The target is a bacterial carboxymuconolactone decarboxylase-like domain-containing protein.

Target sequence: MPYNYKKQNGELMSVMSQGEKFIHQSPVNDELSALIKLLISKINGCHYCVDIHKKELKELGVTQMKIDEVLSFRHLDLFTDQEKVTLEFAEMLNSIKDFKKFEIIDRLKSFYDEEQIIDLVFVVNQINGWNRLNIISDRL

Starting minibinder: GEEELKKFLEKYYPEKEDRDLILRLYRRGVEKGDEKLANYVDIMAYAHPYFKEEIIEEARKILEEEEAND

Predicted structure:
């Protein structure tokens, strides 16, 4: 039987779960954090995480059209200006090696205080952690 | 605490049976002074949706064992 970290590593699951608890108790809206998680999961190619966060968004009452169109967020009025800048930031941060246009931080400050901007960074960290764990776990 | 856990469960655990199971386990940990059990539940429930099925399965198993010893 392949190693299954979700069943066999309670300490790792506790660490990941504490991260989720932090996000849930932060000022970052649950719908917005789930949109970030869906976007990043699609970019990183974690099919398991894509399915998970599509389901999460449906449970939160987000329309199927908004869920299906998350990669096109820049071009659609389905997404608010706040959602557009937030998803753009998440996408740029996900490619940290290439992240050089820090002007986006000034755009974020129209919607967020500095603490909230760091909370958004943590959402991206968490979803990358899940993406990496599940991409590798699926190939064991 | 319990109030924050309840709010999270109402939002992310649509089945009443699942919410009741998790809260029952949390309360049992609190009532017995078992901080490890109470903290375990109050952390792992938030692994939604990645660990939801596992926490429900584990909560049921723990409660069955606890009640067999009552």
């Amino acid at each position: 039987m392949p190693y299954n970290y979700k069943k066999q590593n309670g300490e790792l699951m506790s660490v990941m779960s504490q991260g989720e608890k932090f996000i849930h108790q932060s000022p970052v809206n649950d719908e917005l954090s789930a949109l970030i998680k869906l976007l990043i999961s699609k970019i990183n190619g974690c099919h398991y995480c894509v399915d998970i966060h599509k389901k999460e968004l449906k449970e939160l009452g987000v329309t199927q059209m908004k869920i299906d169109e998350v990669l096109s967020f820049r071009h659609l009025d389905l997404f608010t200006d706040q959602e557009k800048v937030t998803l753009e930031f998440a996408e740029m941060l996900n490619s940290i090696k290439d992240f050089k246009k820090f002007e986006i931080i000034d755009r974020l400050k129209s919607f967020y205080d500095e603490e909230q901007i760091i909370d958004l960074v943590f959402v991206v960290n968490q979803i990358n952690g899940w993406n990496r764990l599940n991409i590798i776990s699926d190939r064991l | 605490g319990e109030e924050e856990l309840k709010k999270f469960l109402e939002k992310y655990y649509p089945e009443k049976e699942d919410r009741d199971l998790i809260l029952r386990l949390y309360r049992r940990g609190v009532e017995k002074g078992d901080e490890k059990l109470a903290n375990y539940v109050d952390i792992m429930a938030y692994a939604h949706p990645y660990f939801k099925e596992e926490i429900i399965e584990e909560a049921r198993k723990i409660l069955e064992e606890e009640e067999a010893n009552d």

Every structure and outcome here is computed, so each verdict rests on a prediction rather than an experiment.

## Step 1: Y50->E

Does Y50->E make the binder less effective than the starting design, the first baseline? Yes, it is predicted to bind less well. In a binder loop, Y50 nestles against the target's Y48, C49, I52, H53 and W130 and hydrogen-bonds to H53. Glutamate keeps only Y48 and I52 and adds a salt bridge to the target's K6, apparently too little to replace a ring in this largely hydrophobic patch.

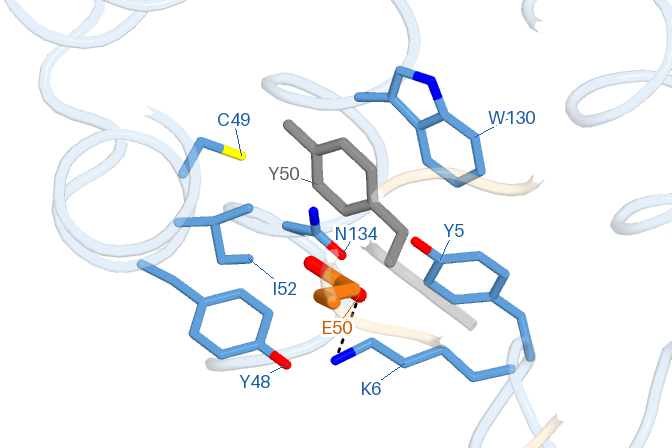
Y50->E near the target's K6, Y48, C49, I52 and W130, with the old side chain gray, the new one orange and target residues blue. Here and below, any dashes link polar atoms that lie close in one sampled model; only those that persist from model to model count as bonds in the text.

## Step 2: D42->Q

Is D42->Q likely to improve, impair or maintain binding? It likely impairs it. On the binder's third helix, D42 holds the target's K21 through a salt bridge and a backbone hydrogen bond. Neutral glutamine loses both and only grazes the target's S17. The binder's E4 pairs with K21 instead, but the result suggests that the charge is useful at position 42.

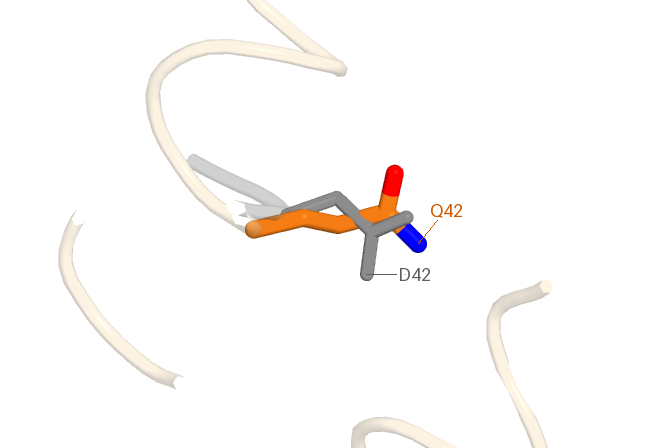
D42->Q, with the old binder laid onto the new pose and no target residue near enough to draw.

## Step 3: M44->L

Is M44->L worth pursuing? No, its predicted binding is worse. M44, also on the third helix, lies against the target's M13 and S14. Leucine keeps only M13, and the backbone hydrogen bond from the binder's D42 to the target's K21 disappears. Both side chains are hydrophobic, so methionine's reach and flexibility may be the difference.

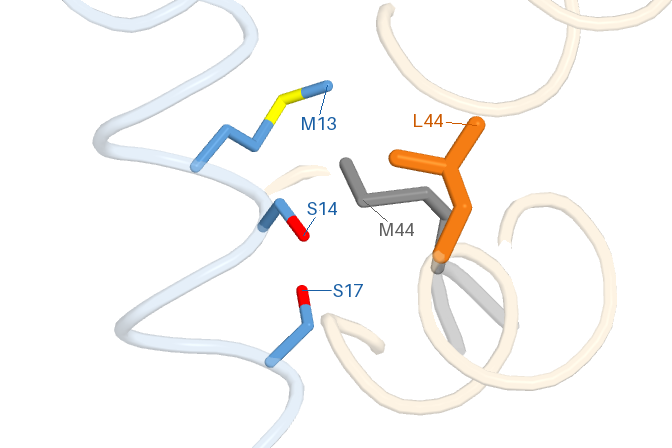
M44->L beside the target's M13, S14 and S17.

## Step 4: F8->D

Is the F8->D variant worse than the baseline? Yes, it is predicted to be far worse. F8, on the binder's first helix, rests against the target's H24. With aspartate, the binder has no reliable modelled placement. A short, charged side chain is probably a poor substitute for a broad nonpolar ring.

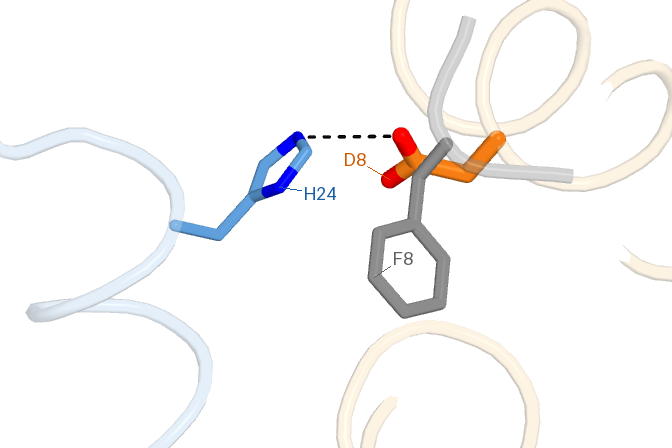
F8->D beside the target's H24.

## Step 5: M44->K

Does M44->K represent an improvement? No, it is a large regression in computed binding. The binder's methionine covers the target's M13 and S14, while the lysine variant cannot be placed with confidence. Lysine is similarly long and flexible, which points to its charge as the problem beside the nonpolar M13.

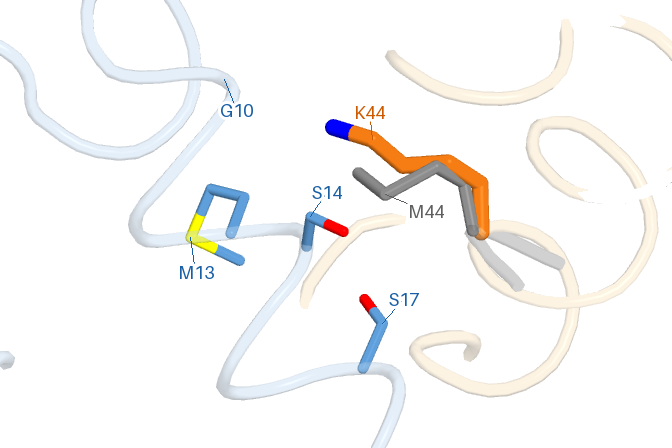
M44->K among the target's G10, M13, S14 and S17.

## Step 6: Y46->L

Does Y46->L gain or lose affinity? It loses a great deal of predicted affinity. From the binder's third helix, Y46 leans on the target's K21 and H24. Leucine leaves the binding arrangement uncertain. A flat aromatic ring can lie along a lysine chain and meet a histidine, and hydrophobicity alone seems unable to replace it.

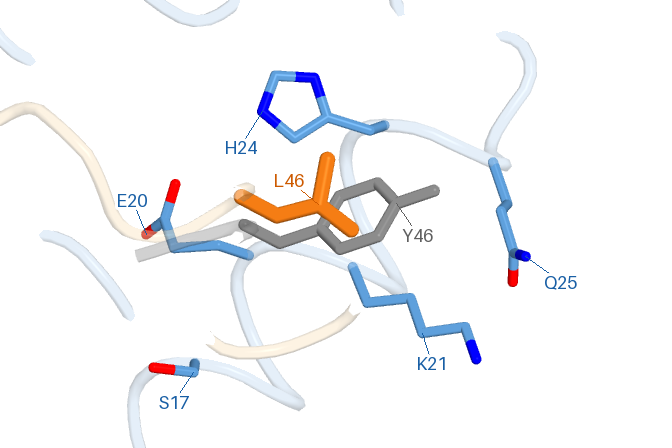
Y46->L near the target's S17, E20, K21, H24 and Q25.

## Step 7: E4->D

Does E4->D make the binder less effective? No, it is predicted to be about equally effective, and the baseline stays. E4, early in the binder's first helix, hydrogen-bonds to the target's Q25. Aspartate, one carbon shorter, only brushes that residue, so the bond appears to contribute little.

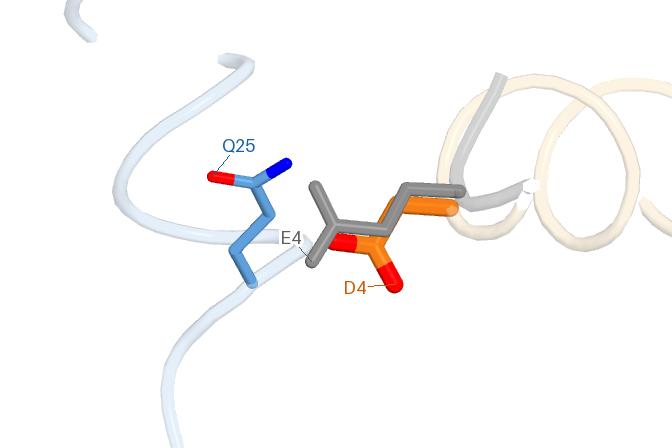
E4->D beside the target's Q25.

## Step 8: A47->Q

What is A47->Q expected to do to binding? It likely impairs it. A47, on the binder's third helix, sits against the target's S17. Glutamine keeps that contact and adds a hydrogen bond to it. However, the binder's M44 comes off the target's M13 and S14, and D42 loses its backbone bond to the target's K21. The extra bulk may unseat the helix.

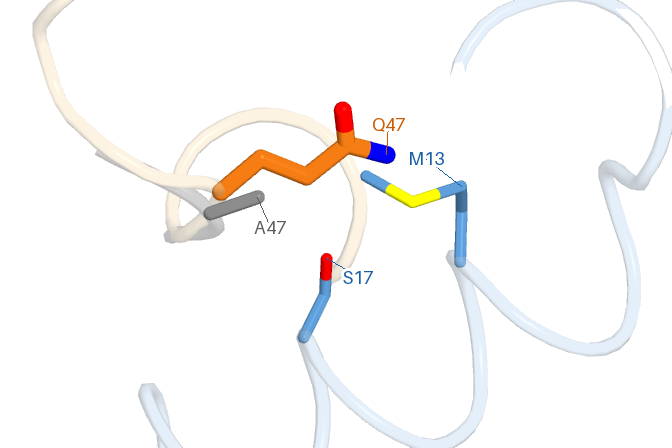
A47->Q beside the target's M13 and S17.

## Step 9: F8->Q

Is F8->Q a swap worth keeping? No, it binds worse in the prediction. Glutamine hydrogen-bonds to the target's H24, where the ring used to pack. Nearby, the binder's Y12 leaves the target's E56 and bonds to its D30. A polar link to H24 seems to be worth less than aromatic packing.

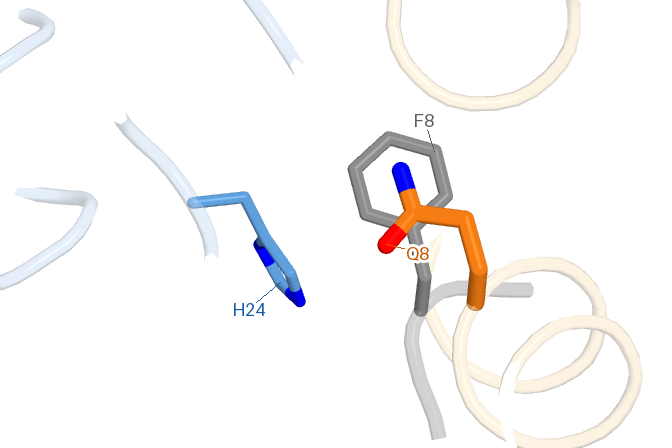
F8->Q beside the target's H24.

## Step 10: A47->V

Does A47->V fall below the baseline? Yes, its computed binding is worse. Valine keeps alanine's contact with the target's S17, adds a backbone hydrogen bond there and reaches the target's W130. Meanwhile, the binder's Y50 loses the target's C49, and D42 again loses its backbone bond. With polar and nonpolar replacements both falling short, this position appears to favor a small side chain.

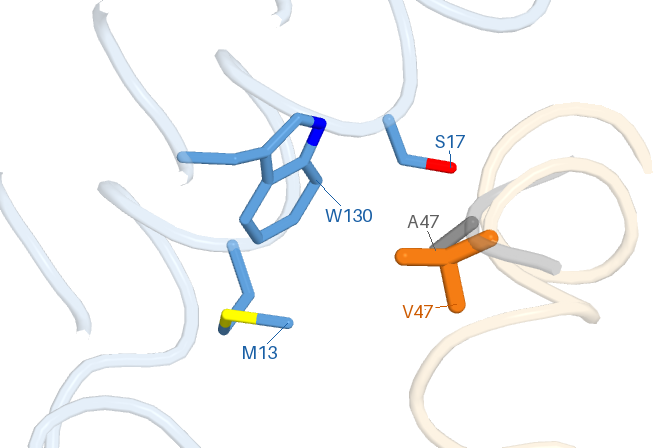
A47->V near the target's M13, S17 and W130.

## Step 11: F8->A

Is F8->A an improvement? No, it is a predicted regression. Alanine makes no lasting contact with the target, giving up the ring's packing on H24. The binder's Y12 hydrogen-bonds to the target's H24 and D30 but lets go of E56. As with glutamine, this suggests that F8 both covers H24 and helps position Y12.

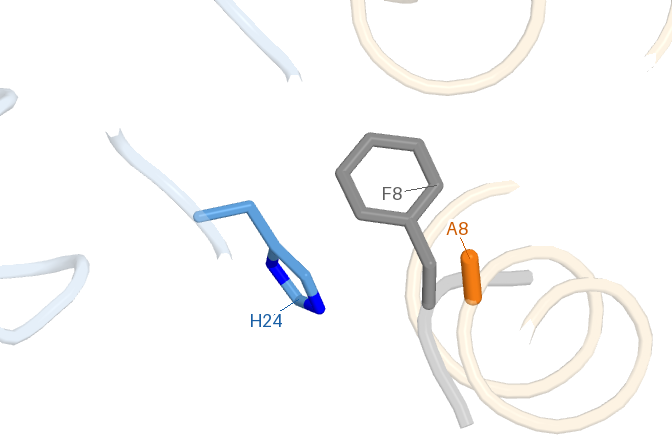
F8->A beside the target's H24.

## Step 12: P49->G

Does affinity rise or fall with P49->G? Predicted affinity rises, and this variant becomes the baseline. In the binder's loop, proline presses on the target's I52, whereas glycine only skims Y48 and I52. The new contacts form on either side: the binder's A47 and F51 reach the target's W130, and F51 also meets its Y5. Glycine's backbone freedom may let the loop settle better.

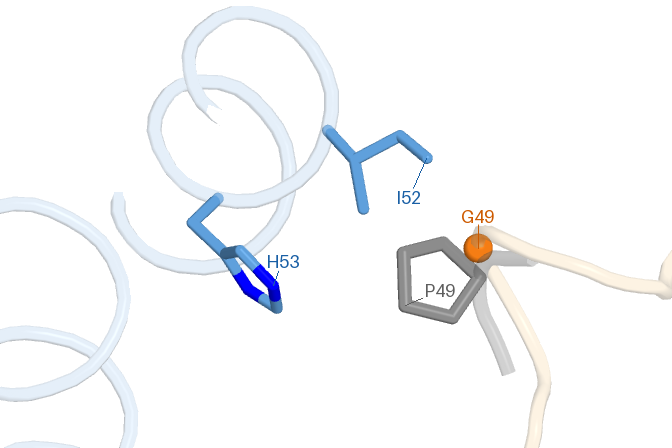
P49->G beside the target's I52 and H53.

## Step 13: E35->D

Does E35->D weaken the binder? No, modelled binding is about the same, and the swap is not carried forward. Neither side chain holds a steady target contact from this spot on the binder's third helix, and the charge is preserved. Some packing shifts elsewhere, with no clear net effect.

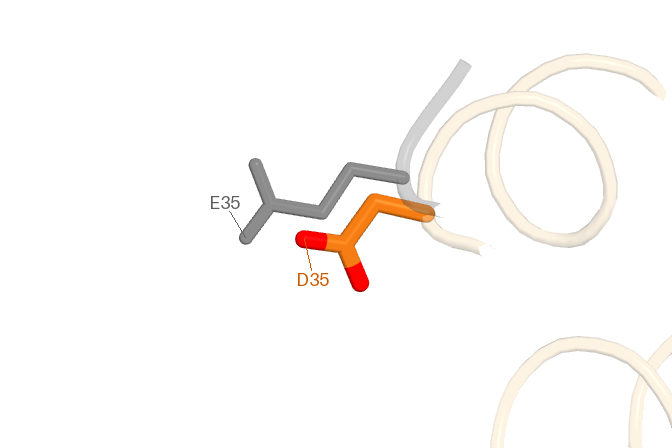
E35->D, with no target residue near enough to draw.

## Step 14: V30->K

Should V30->K help, hurt or maintain binding? It likely maintains it, leaving the baseline in place. On the binder's second helix, neither valine nor lysine engages the target consistently, which may explain why a new charge is tolerated. The binder's Y12 loses its packing on the target's D30 and its hydrogen bond to E56, at no evident cost.

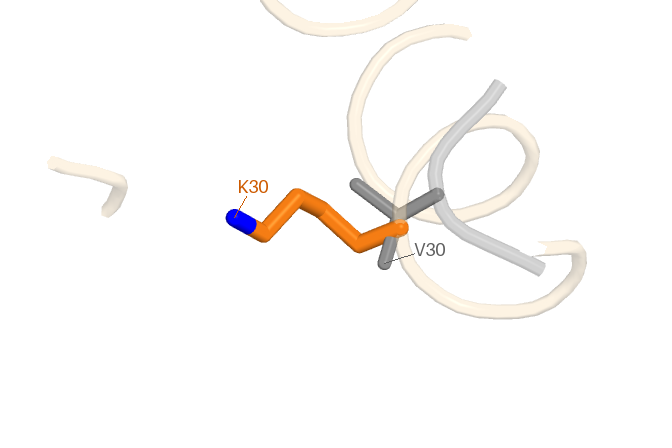
V30->K, with no target residue close enough to show.

## Step 15: H48->A

Is H48->A worth pursuing? Yes, it is predicted to bind better, and it joins G49 in the new baseline. The loop histidine lies against the target's E56, while alanine has no steady contact. The only gain is the binder's M44 touching the target's S14 again. A smaller residue may ease the loop's fit, though the contacts do not settle the cause.

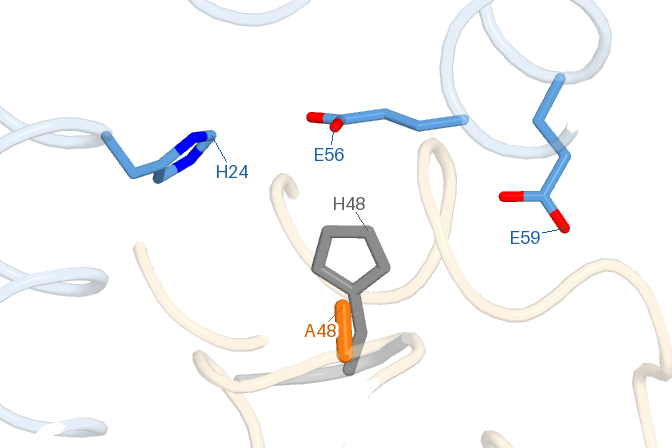
H48->A near the target's H24, E56 and E59.

## Step 16: G49->P

Is the G49->P variant worse than the baseline? Yes, its predicted binding is worse. Where glycine grazes the target's Y48 and I52, the restored proline meets its E56, and the binder's Y46 gains a hydrogen bond to the target's Q25. These additions do not explain the drop. Glycine comes out ahead with either histidine or alanine at binder position 48, consistent with a loop that benefits from backbone freedom.

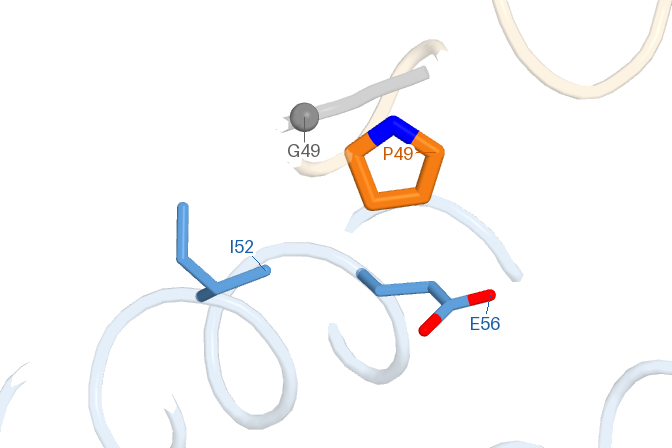
G49->P beside the target's I52 and E56.

## Step 17: Y12->Q

Does Y12->Q improve binding? No, the prediction shows a large regression. From the binder's first helix, Y12 spans the target's H24, D30 and E56 and hydrogen-bonds to E56. Glutamine retains only a faint touch on E56. Since the V30->K variant loses that hydrogen bond without evident harm, the ring's packing is probably the greater loss.

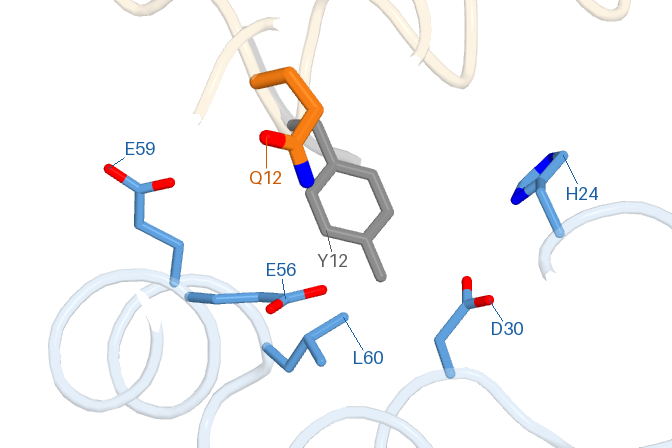
Y12->Q among the target's H24, D30, E56, E59 and L60.

## Step 18: M44->R

Does M44->R gain or lose affinity? Its computed affinity falls sharply. Arginine still touches the target's M13 but misses S14, and the binder's D42 loses its backbone bond to the target's K21. Leucine shows the same losses at a smaller cost, so, as with lysine, positive charge seems especially unwelcome here.

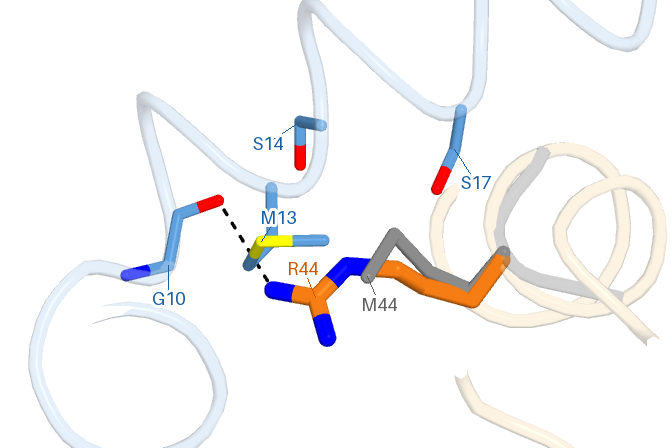
M44->R among the target's G10, M13, S14 and S17.

## The final design

The best design carries P49->G and H48->A. It is predicted to bind far better than the starting design, with a confidently modelled interface.

Final sequence: GEEELKKFLEKYYPEKEDRDLILRLYRRGVEKGDEKLANYVDIMAYAAGYFKEEIIEEARKILEEEEAND

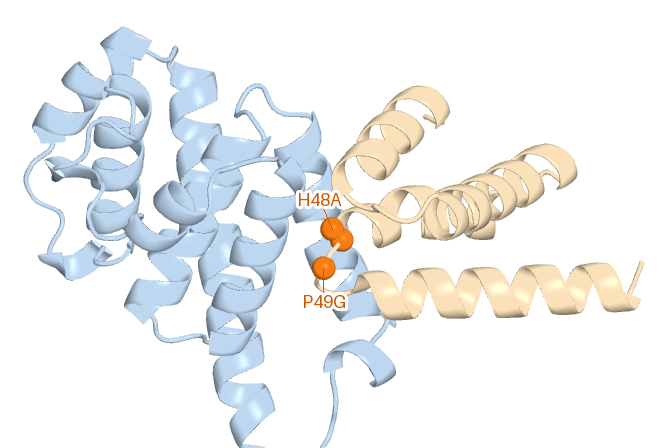
The whole final complex, with the target pale blue, the binder pale orange and the side chains that differ from the start as orange spheres.

## What this target wants

The predictions favor aromatic side chains at four binder positions: F8 against the target's H24, Y12 across H24, D30 and E56, Y46 along E20 and K21, and Y50 in the patch formed by Y48, C49, I52, H53 and W130. Every nonaromatic replacement tried at these positions lowers predicted binding.

On the binder's third helix, they favor a negative charge at 42 for the target's K21, a flexible nonpolar methionine at 44 for M13 and S14, and a small alanine at 47 for S17. In the loop, they favor alanine at 48 and glycine at 49, although neither makes firm contact. The swaps tried at binder positions 4, 30 and 35 make little difference.

The predictions argue against positive charge at 44, extra bulk at 47, proline at 49, and trading a well-placed ring for a new hydrogen bond or salt bridge.